The starting design was a nanobody that had no well-defined position on its target, the UPF0149 protein Avin_47340 from Azotobacter vinelandii, so none of its residues could be assigned a reliable contact.

Target sequence: MSTDKSPYAAFSALLASSGRDRSPAELHGQLLGRSCAGAGFEVDAWLADAADLLGGQIPDNVRQALIGLQEMVKGELTGGEVAVVLLLPSDEAPLAERAAALGQWCQGFLGGFGLAAGDRPLSAEAMEVLQDLAAISQVQSALEDSEEGEGAYMEVMEYLRVAPLLLFTECAGPVAPAPKPSVH

Starting nanobody: QVQLQESGGGLVQPGGSLRLSCAASGFLSLLSRLSWVRQAPGEGREWVSSINNLTGRTYYADSVKGRFTIARDNVKNTLYLLMDSLKSDDTAVYYCARSRLVFPDFYDSWGQGTQVTVSS

Residues were numbered sequentially along each chain, not by an antibody scheme, and CDR1, CDR2 and CDR3 denote the nanobody's binding loops. All structures and effects were computed predictions, and none was confirmed by experiment. Each step mutated the working design, the best one so far, and was compared with it.

Step 1 introduced R100I, replacing a long, positively charged CDR3 residue with a branched hydrophobic one. R100 had no known partner on the target. The variant was predicted to bind more weakly and was dropped. Its placement was still uncertain, so no contact could explain the loss.

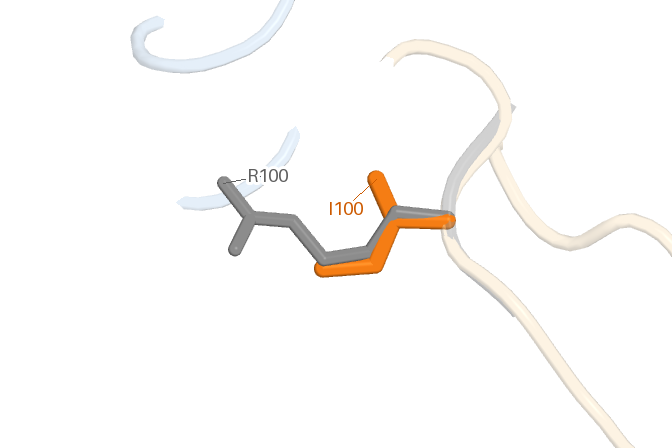
R100I, with the old binder laid onto the new pose and no target residue near enough to draw; close-ups show old side chains in gray, new ones in orange and target residues in blue. In every panel, a dashed line is a polar contact in that particular model; the discussion ignores those that don't recur across predictions.

Step 2 exchanged the same arginine for a short, neutral amide, R100N. Computed binding went down, and R100 stayed. The nanobody again lacked a settled position, leaving the cause open.

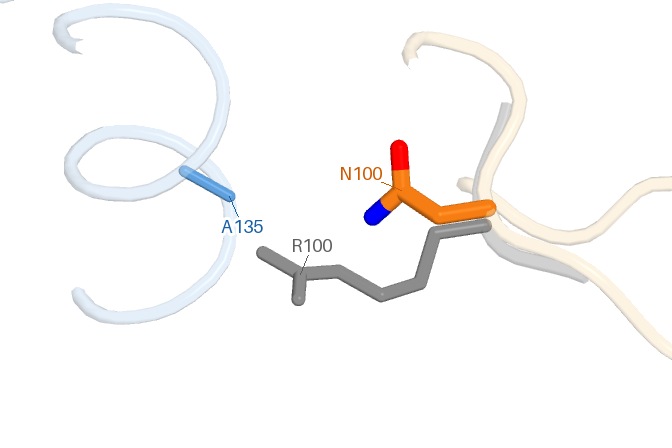
R100N near target A135, with the old binder laid onto the new pose.

Step 3 made the same kind of exchange in CDR2, R57N, at another arginine without a defined contact. The mutation was expected to hurt and was not kept. No dependable interface emerged to show why.

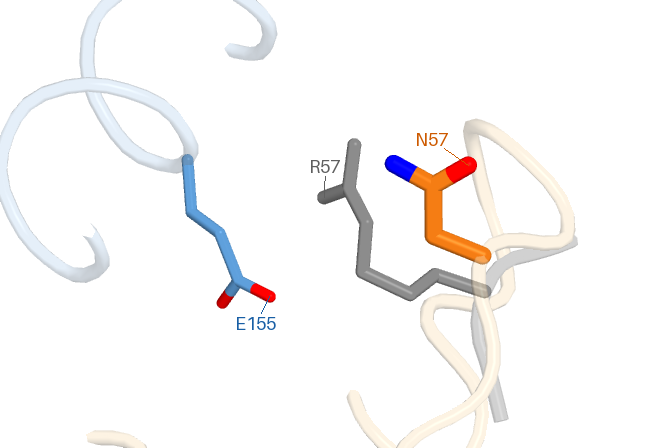
R57N beside target E155.

In step 4, R98Y put an aromatic ring at the start of CDR3, where the arginine's partners were likewise unknown. It was predicted to be harmful and was discarded. Y98 could not be placed reliably against the target either.

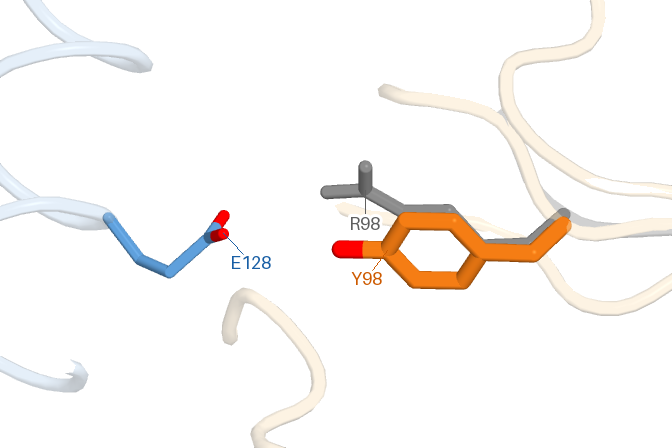
R98Y near target E128, with the old binder laid onto the new pose.

Step 5 combined F27N in CDR1 with T55R and R57H in CDR2, removing an aromatic side chain and moving a positive charge among residues with no established contacts. The combination was predicted to bind more weakly, so the starting design remained in use. The complex stayed ill-defined, and the loss could not be traced to any one mutation.

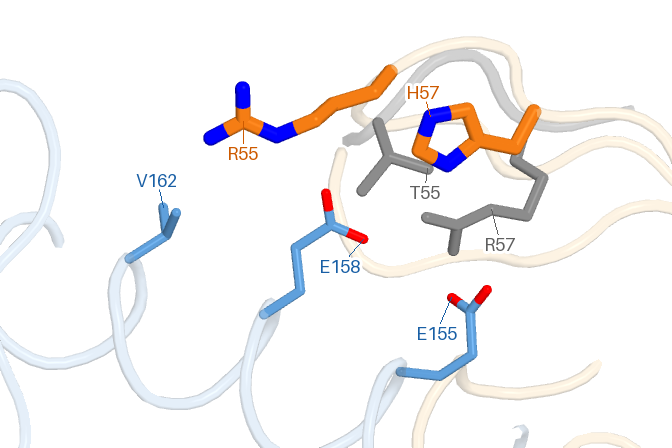
T55R and R57H with target E155, E158 and V162.

Step 6 replaced a leucine in each loop: L31N in CDR1, L54N in CDR2 and L101I in CDR3. None of these leucines had an identifiable partner. Computed binding went up, and all three mutations entered the working design.

The nanobody now took a defined position against the target's helices. Its N31 formed hydrogen bonds with target E128 and D132 and lay against target Y159. Binder N54 grazed target E158, Y159 and V162, while binder I101 rested on target E155. An asparagine amide can donate hydrogen bonds to carboxylates, which leucine cannot, and this plausibly suited the acidic surface. This step alone did not separate the three contributions.

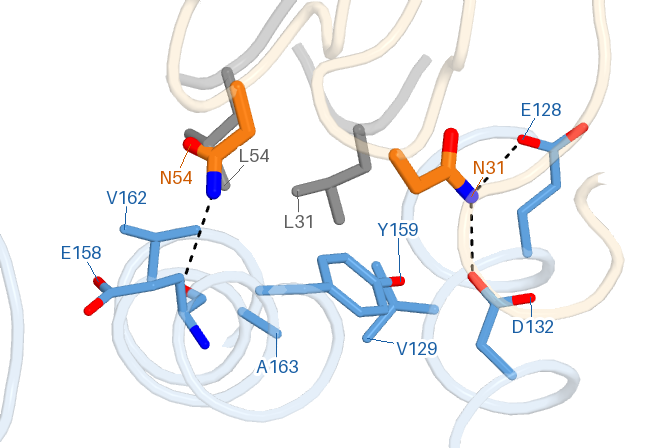
L31N and L54N among target residues including E128, D132, E158, Y159 and V162.

Step 7 applied F27N, R57N and R100Y. Binder F27 had leaned on target E125, and R57 had brushed target M154. Binder R100 had lain along target E128, with a hydrogen bond to Q131 and a salt bridge to D132. The variant was predicted to bind far more weakly and was rejected. The defined placement disappeared altogether. Giving up the F27 and R100 contacts together may have undone it, although no single mutation could be blamed.

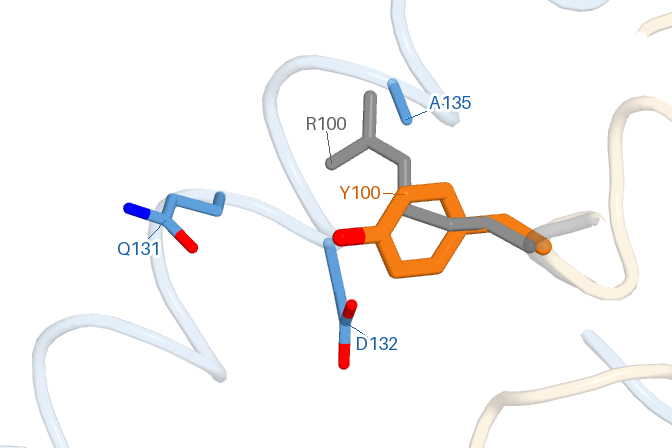
R100Y with target Q131, D132 and A135, the old binder laid onto the new pose.

Step 8 shortened a CDR2 side chain with N52S. The asparagine had made only glancing contact with target E155. Computed binding was essentially unchanged, and N52 was retained. In the variant, binder S52 and T55 both hydrogen-bonded to target E155, T55 also packed against it, and binder L30 reached target V162. The added hydrogen bonds may have done little more than replace those that these polar groups would make with water.

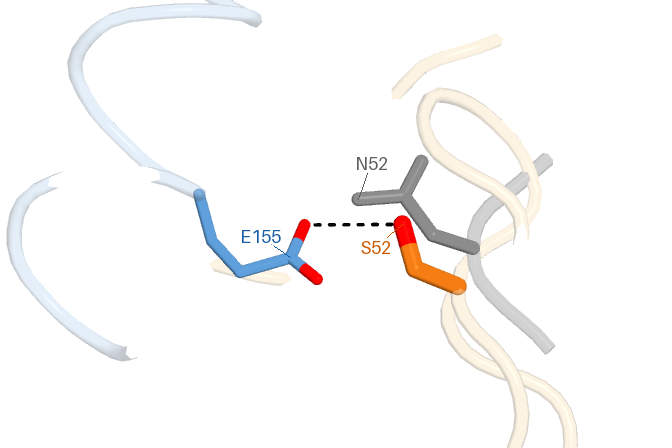
N52S beside target E155.

Step 9 restored the original leucine with N31L, removing the amide that bonded to target E128 and D132 and lay against Y159. The reversion was predicted to be harmful, so N31 stayed. L31 nestled among target Y159, V162, A163 and L166. Elsewhere, binder N52 gained a hydrogen bond to target E155 and R57 gained salt bridges to target E155 and E158, while binder S29 lost its hydrogen bond to target E128. This single mutation suggested that satisfying the acidic E128 and D132 pair was worth more than the new hydrophobic packing and salt bridges.

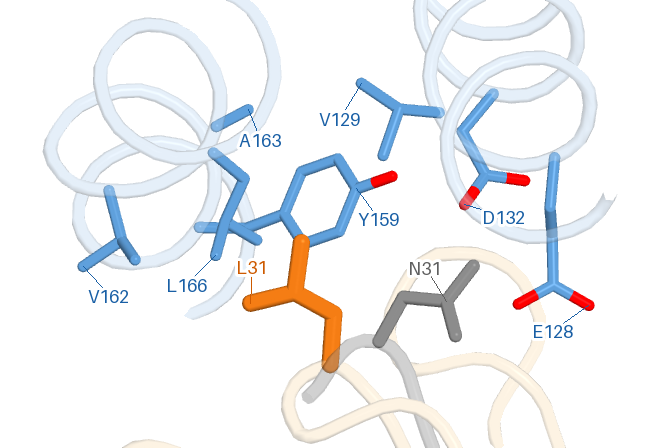
N31L with target residues including E128, D132, Y159, V162 and L166.

In step 10, F103R replaced a CDR3 ring that had rested on target A135 with a charged side chain. The mutation was predicted to be harmless but offered no gain, and it was set aside. R103 found no lasting partner, while binder N31 packed against target E128 and D132 and binder N52 bonded to target E155. Either the ring contributed little or these adjustments made up for it.

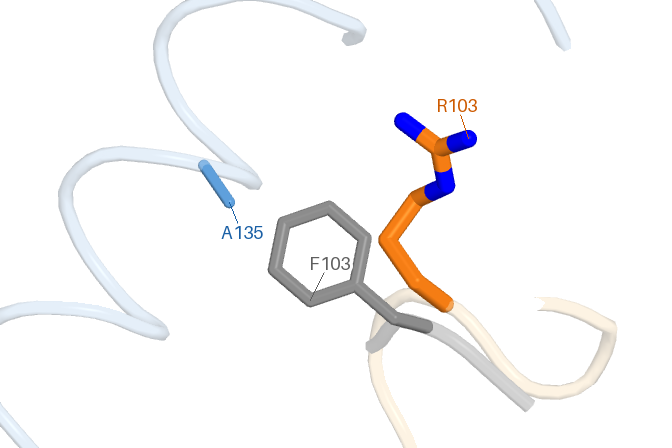
F103R beside target A135.

Step 11 added one carbon to a CDR3 side chain with V102I. The valine had sat against target D132 and I136. Predicted binding held level, and V102 remained. Isoleucine touched the same residues, and binder N31 gained packing against target E128 and D132. The site apparently had room for a slightly larger branched residue without rewarding it.

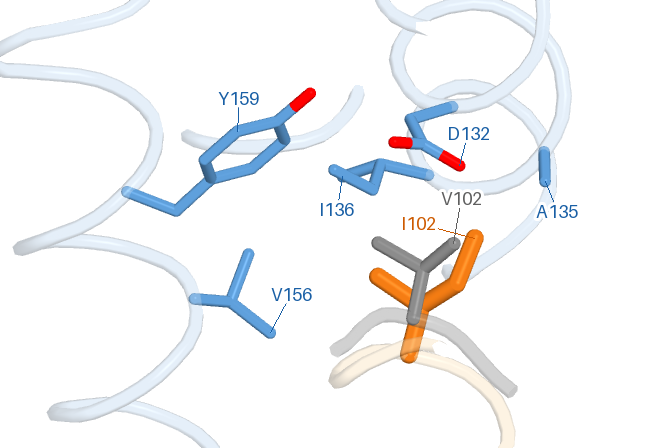
V102I with target D132, A135, I136, V156 and Y159.

Step 12 brought together N52S, R57G and F106E. Binder N52 and R57 had only skimmed target E155 and M154, respectively, and F106 in CDR3 had no consistent contact. The set was expected neither to help nor to hurt and was not adopted. Binder S52 and T55 hydrogen-bonded to target E155, with T55 also packing there and G57 just reaching it, but binder I101 lost its contact with that glutamate. E106 did not engage the target. Contacts around E155 seemed to have been traded without net benefit.

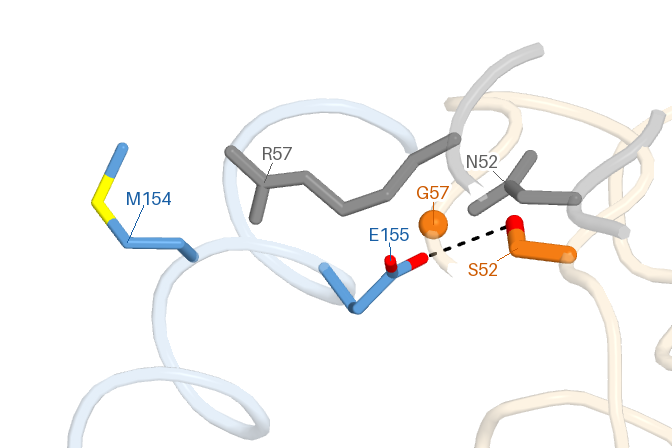
N52S and R57G with target M154 and E155.

Step 13 tested Y59L in CDR2, where the tyrosine had both packed against target E155 and hydrogen-bonded to it. Computed binding hardly moved, and Y59 was left in place. Leucine made no regular contact, although binder L30 gained packing with target L166 and N31 with target D132. The tyrosine therefore looked dispensable, perhaps because E155 had other partners on the binder.

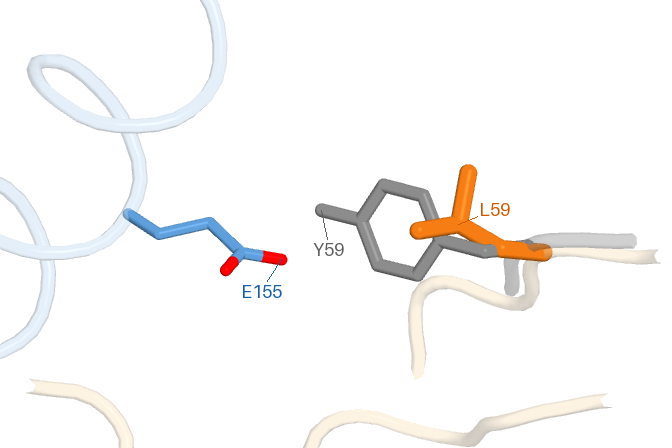
Y59L beside target E155.

Step 14 made F106E by itself, at a binder residue that had no persistent contact with the target. The variant was predicted to bind slightly more tightly and became the working design. The glutamate made no stable contact either, so the interface did not explain the small gain. An indirect effect on CDR3 was possible, though no benefit had shown when the mutation accompanied N52S and R57G.

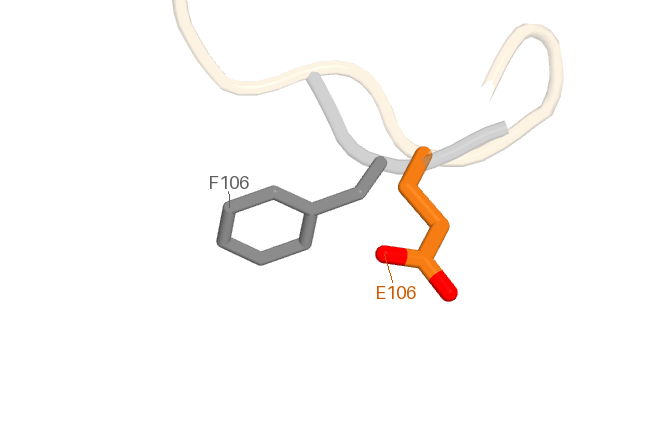
F106E, with no target residue near enough to draw.

Step 15 changed all three loops through L28I, N53V and F103N. Of the old residues, only F103 had consistently touched the target, at A135. Together the mutations were predicted to be harmless, without an advantage, and none was carried forward.

None of the new side chains held a target contact. Binder L30 gained packing with target V162, N52 a hydrogen bond to target E155, and R100 one to the backbone of target E128. Against this, binder F27 left target E125, and target E155 lost its salt bridge with binder R33 and its packing with I101. These gains and losses may have cancelled.

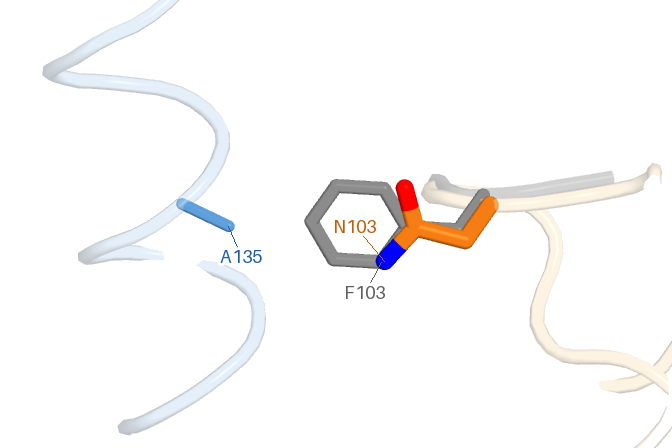
F103N beside target A135.

Step 16 revisited N52S, now alongside E106, with the asparagine still only just reaching target E155. Computed binding stayed about the same, and the mutation was again left out. The nanobody shifted on the target. As in step 8, binder S52 and T55 bonded to target E155 and L30 met target V162. However, binder R33 lost its salt bridge to target E155, and N54 lost its hydrogen bond to the backbone of target E158. Serine appeared to support a different polar network of similar worth.

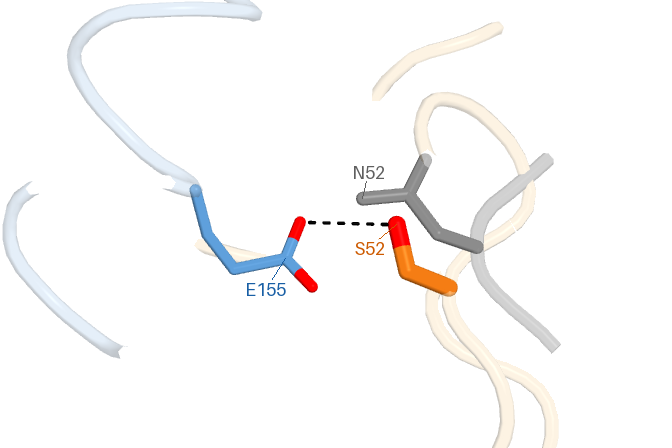
N52S with target E155.

Step 17 returned to R100N, at a point when the arginine formed a salt bridge with target D132. The mutation was predicted to be helpful and joined the working design. N100 kept D132 as a partner through a hydrogen bond, while binder L30 settled against target Y159 and V162 and binder N52 bonded to target E155.

The shorter side chain may have let the other loops seat better while still satisfying the carboxylate. Any such advantage depended on context: the same mutation had lowered computed binding in step 2, before the nanobody had a defined position from which to reach D132.

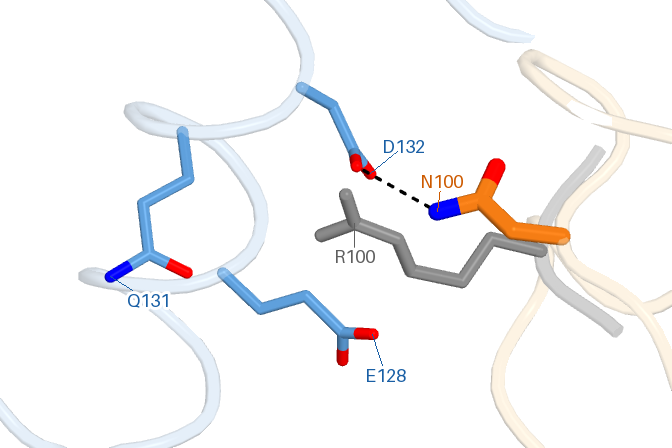
R100N with target E128, Q131 and D132.

Step 18 tried V102I in this new background, where the valine lay against target A135 and I136. The variant was predicted to bind about as tightly as the working design, so valine was kept. I102 contacted target D132 and I136. Near the target's C terminus, binder L30 and the backbone of N54 engaged target H184, and binder R72 bonded to target S182. Packing was lost between binder Y59 and target E155, and between binder I101 and target V156. The extra carbon again seemed to rearrange contacts without improving the fit.

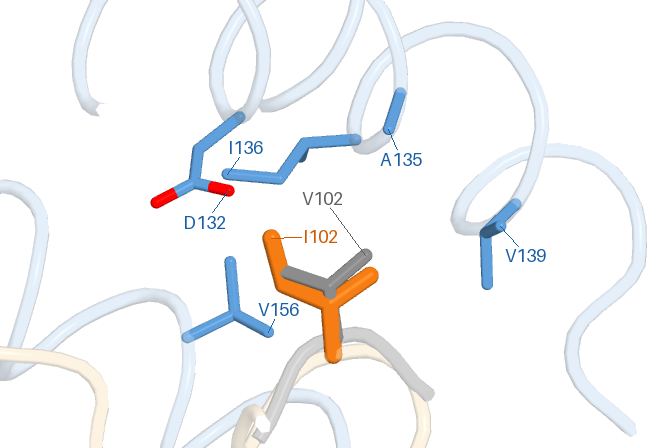
V102I with target D132, A135, I136, V139 and V156.

The best design overall was the one from step 17, carrying L31N, L54N, R100N, L101I and F106E. It was predicted to bind far more tightly than the starting nanobody, and its interface was modelled with confidence.

Final nanobody: QVQLQESGGGLVQPGGSLRLSCAASGFLSLNSRLSWVRQAPGEGREWVSSINNNTGRTYYADSVKGRFTIARDNVKNTLYLLMDSLKSDDTAVYYCARSNIVFPDEYDSWGQGTQVTVSS

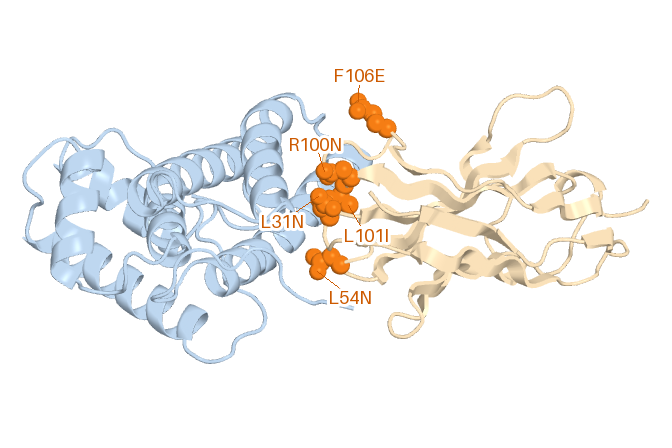
The whole final complex, with the target in pale blue, the binder in pale orange and side chains that differ from the start as orange spheres.

For this target, the predictions favored a binder that met the acidic residues of a helical surface with short hydrogen-bond donors and covered the neighboring nonpolar patches with aliphatic side chains. The clearest preferences were asparagine at binder position 31, facing target E128 and D132, and, once the placement was established, asparagine at position 100, facing D132. Hydrophobic contact came from binder L30 on target Y159 and V162, I101 on target E155, V156 and Y159, and V102 on target A135 and I136. Binder R33, N52 and Y59 surrounded target E155 with charged and polar groups, while N54 and T55 met target E158. The separate value of N54 and I101 was not established, and glutamate at binder position 106 was slightly favored without a steady contact.

The predictions tolerated serine at binder position 52, leucine at 59, isoleucine at 102 and loss of the ring at 103, but rewarded none of them. They argued against leucine at 31, against changing F27, R57 and R100 together as in step 7, and against removing loop arginines from the unplaced starting design. Extra contacts around target E155 were not enough on their own to raise computed binding, and the preferred designs kept polar partners for target E128 and D132.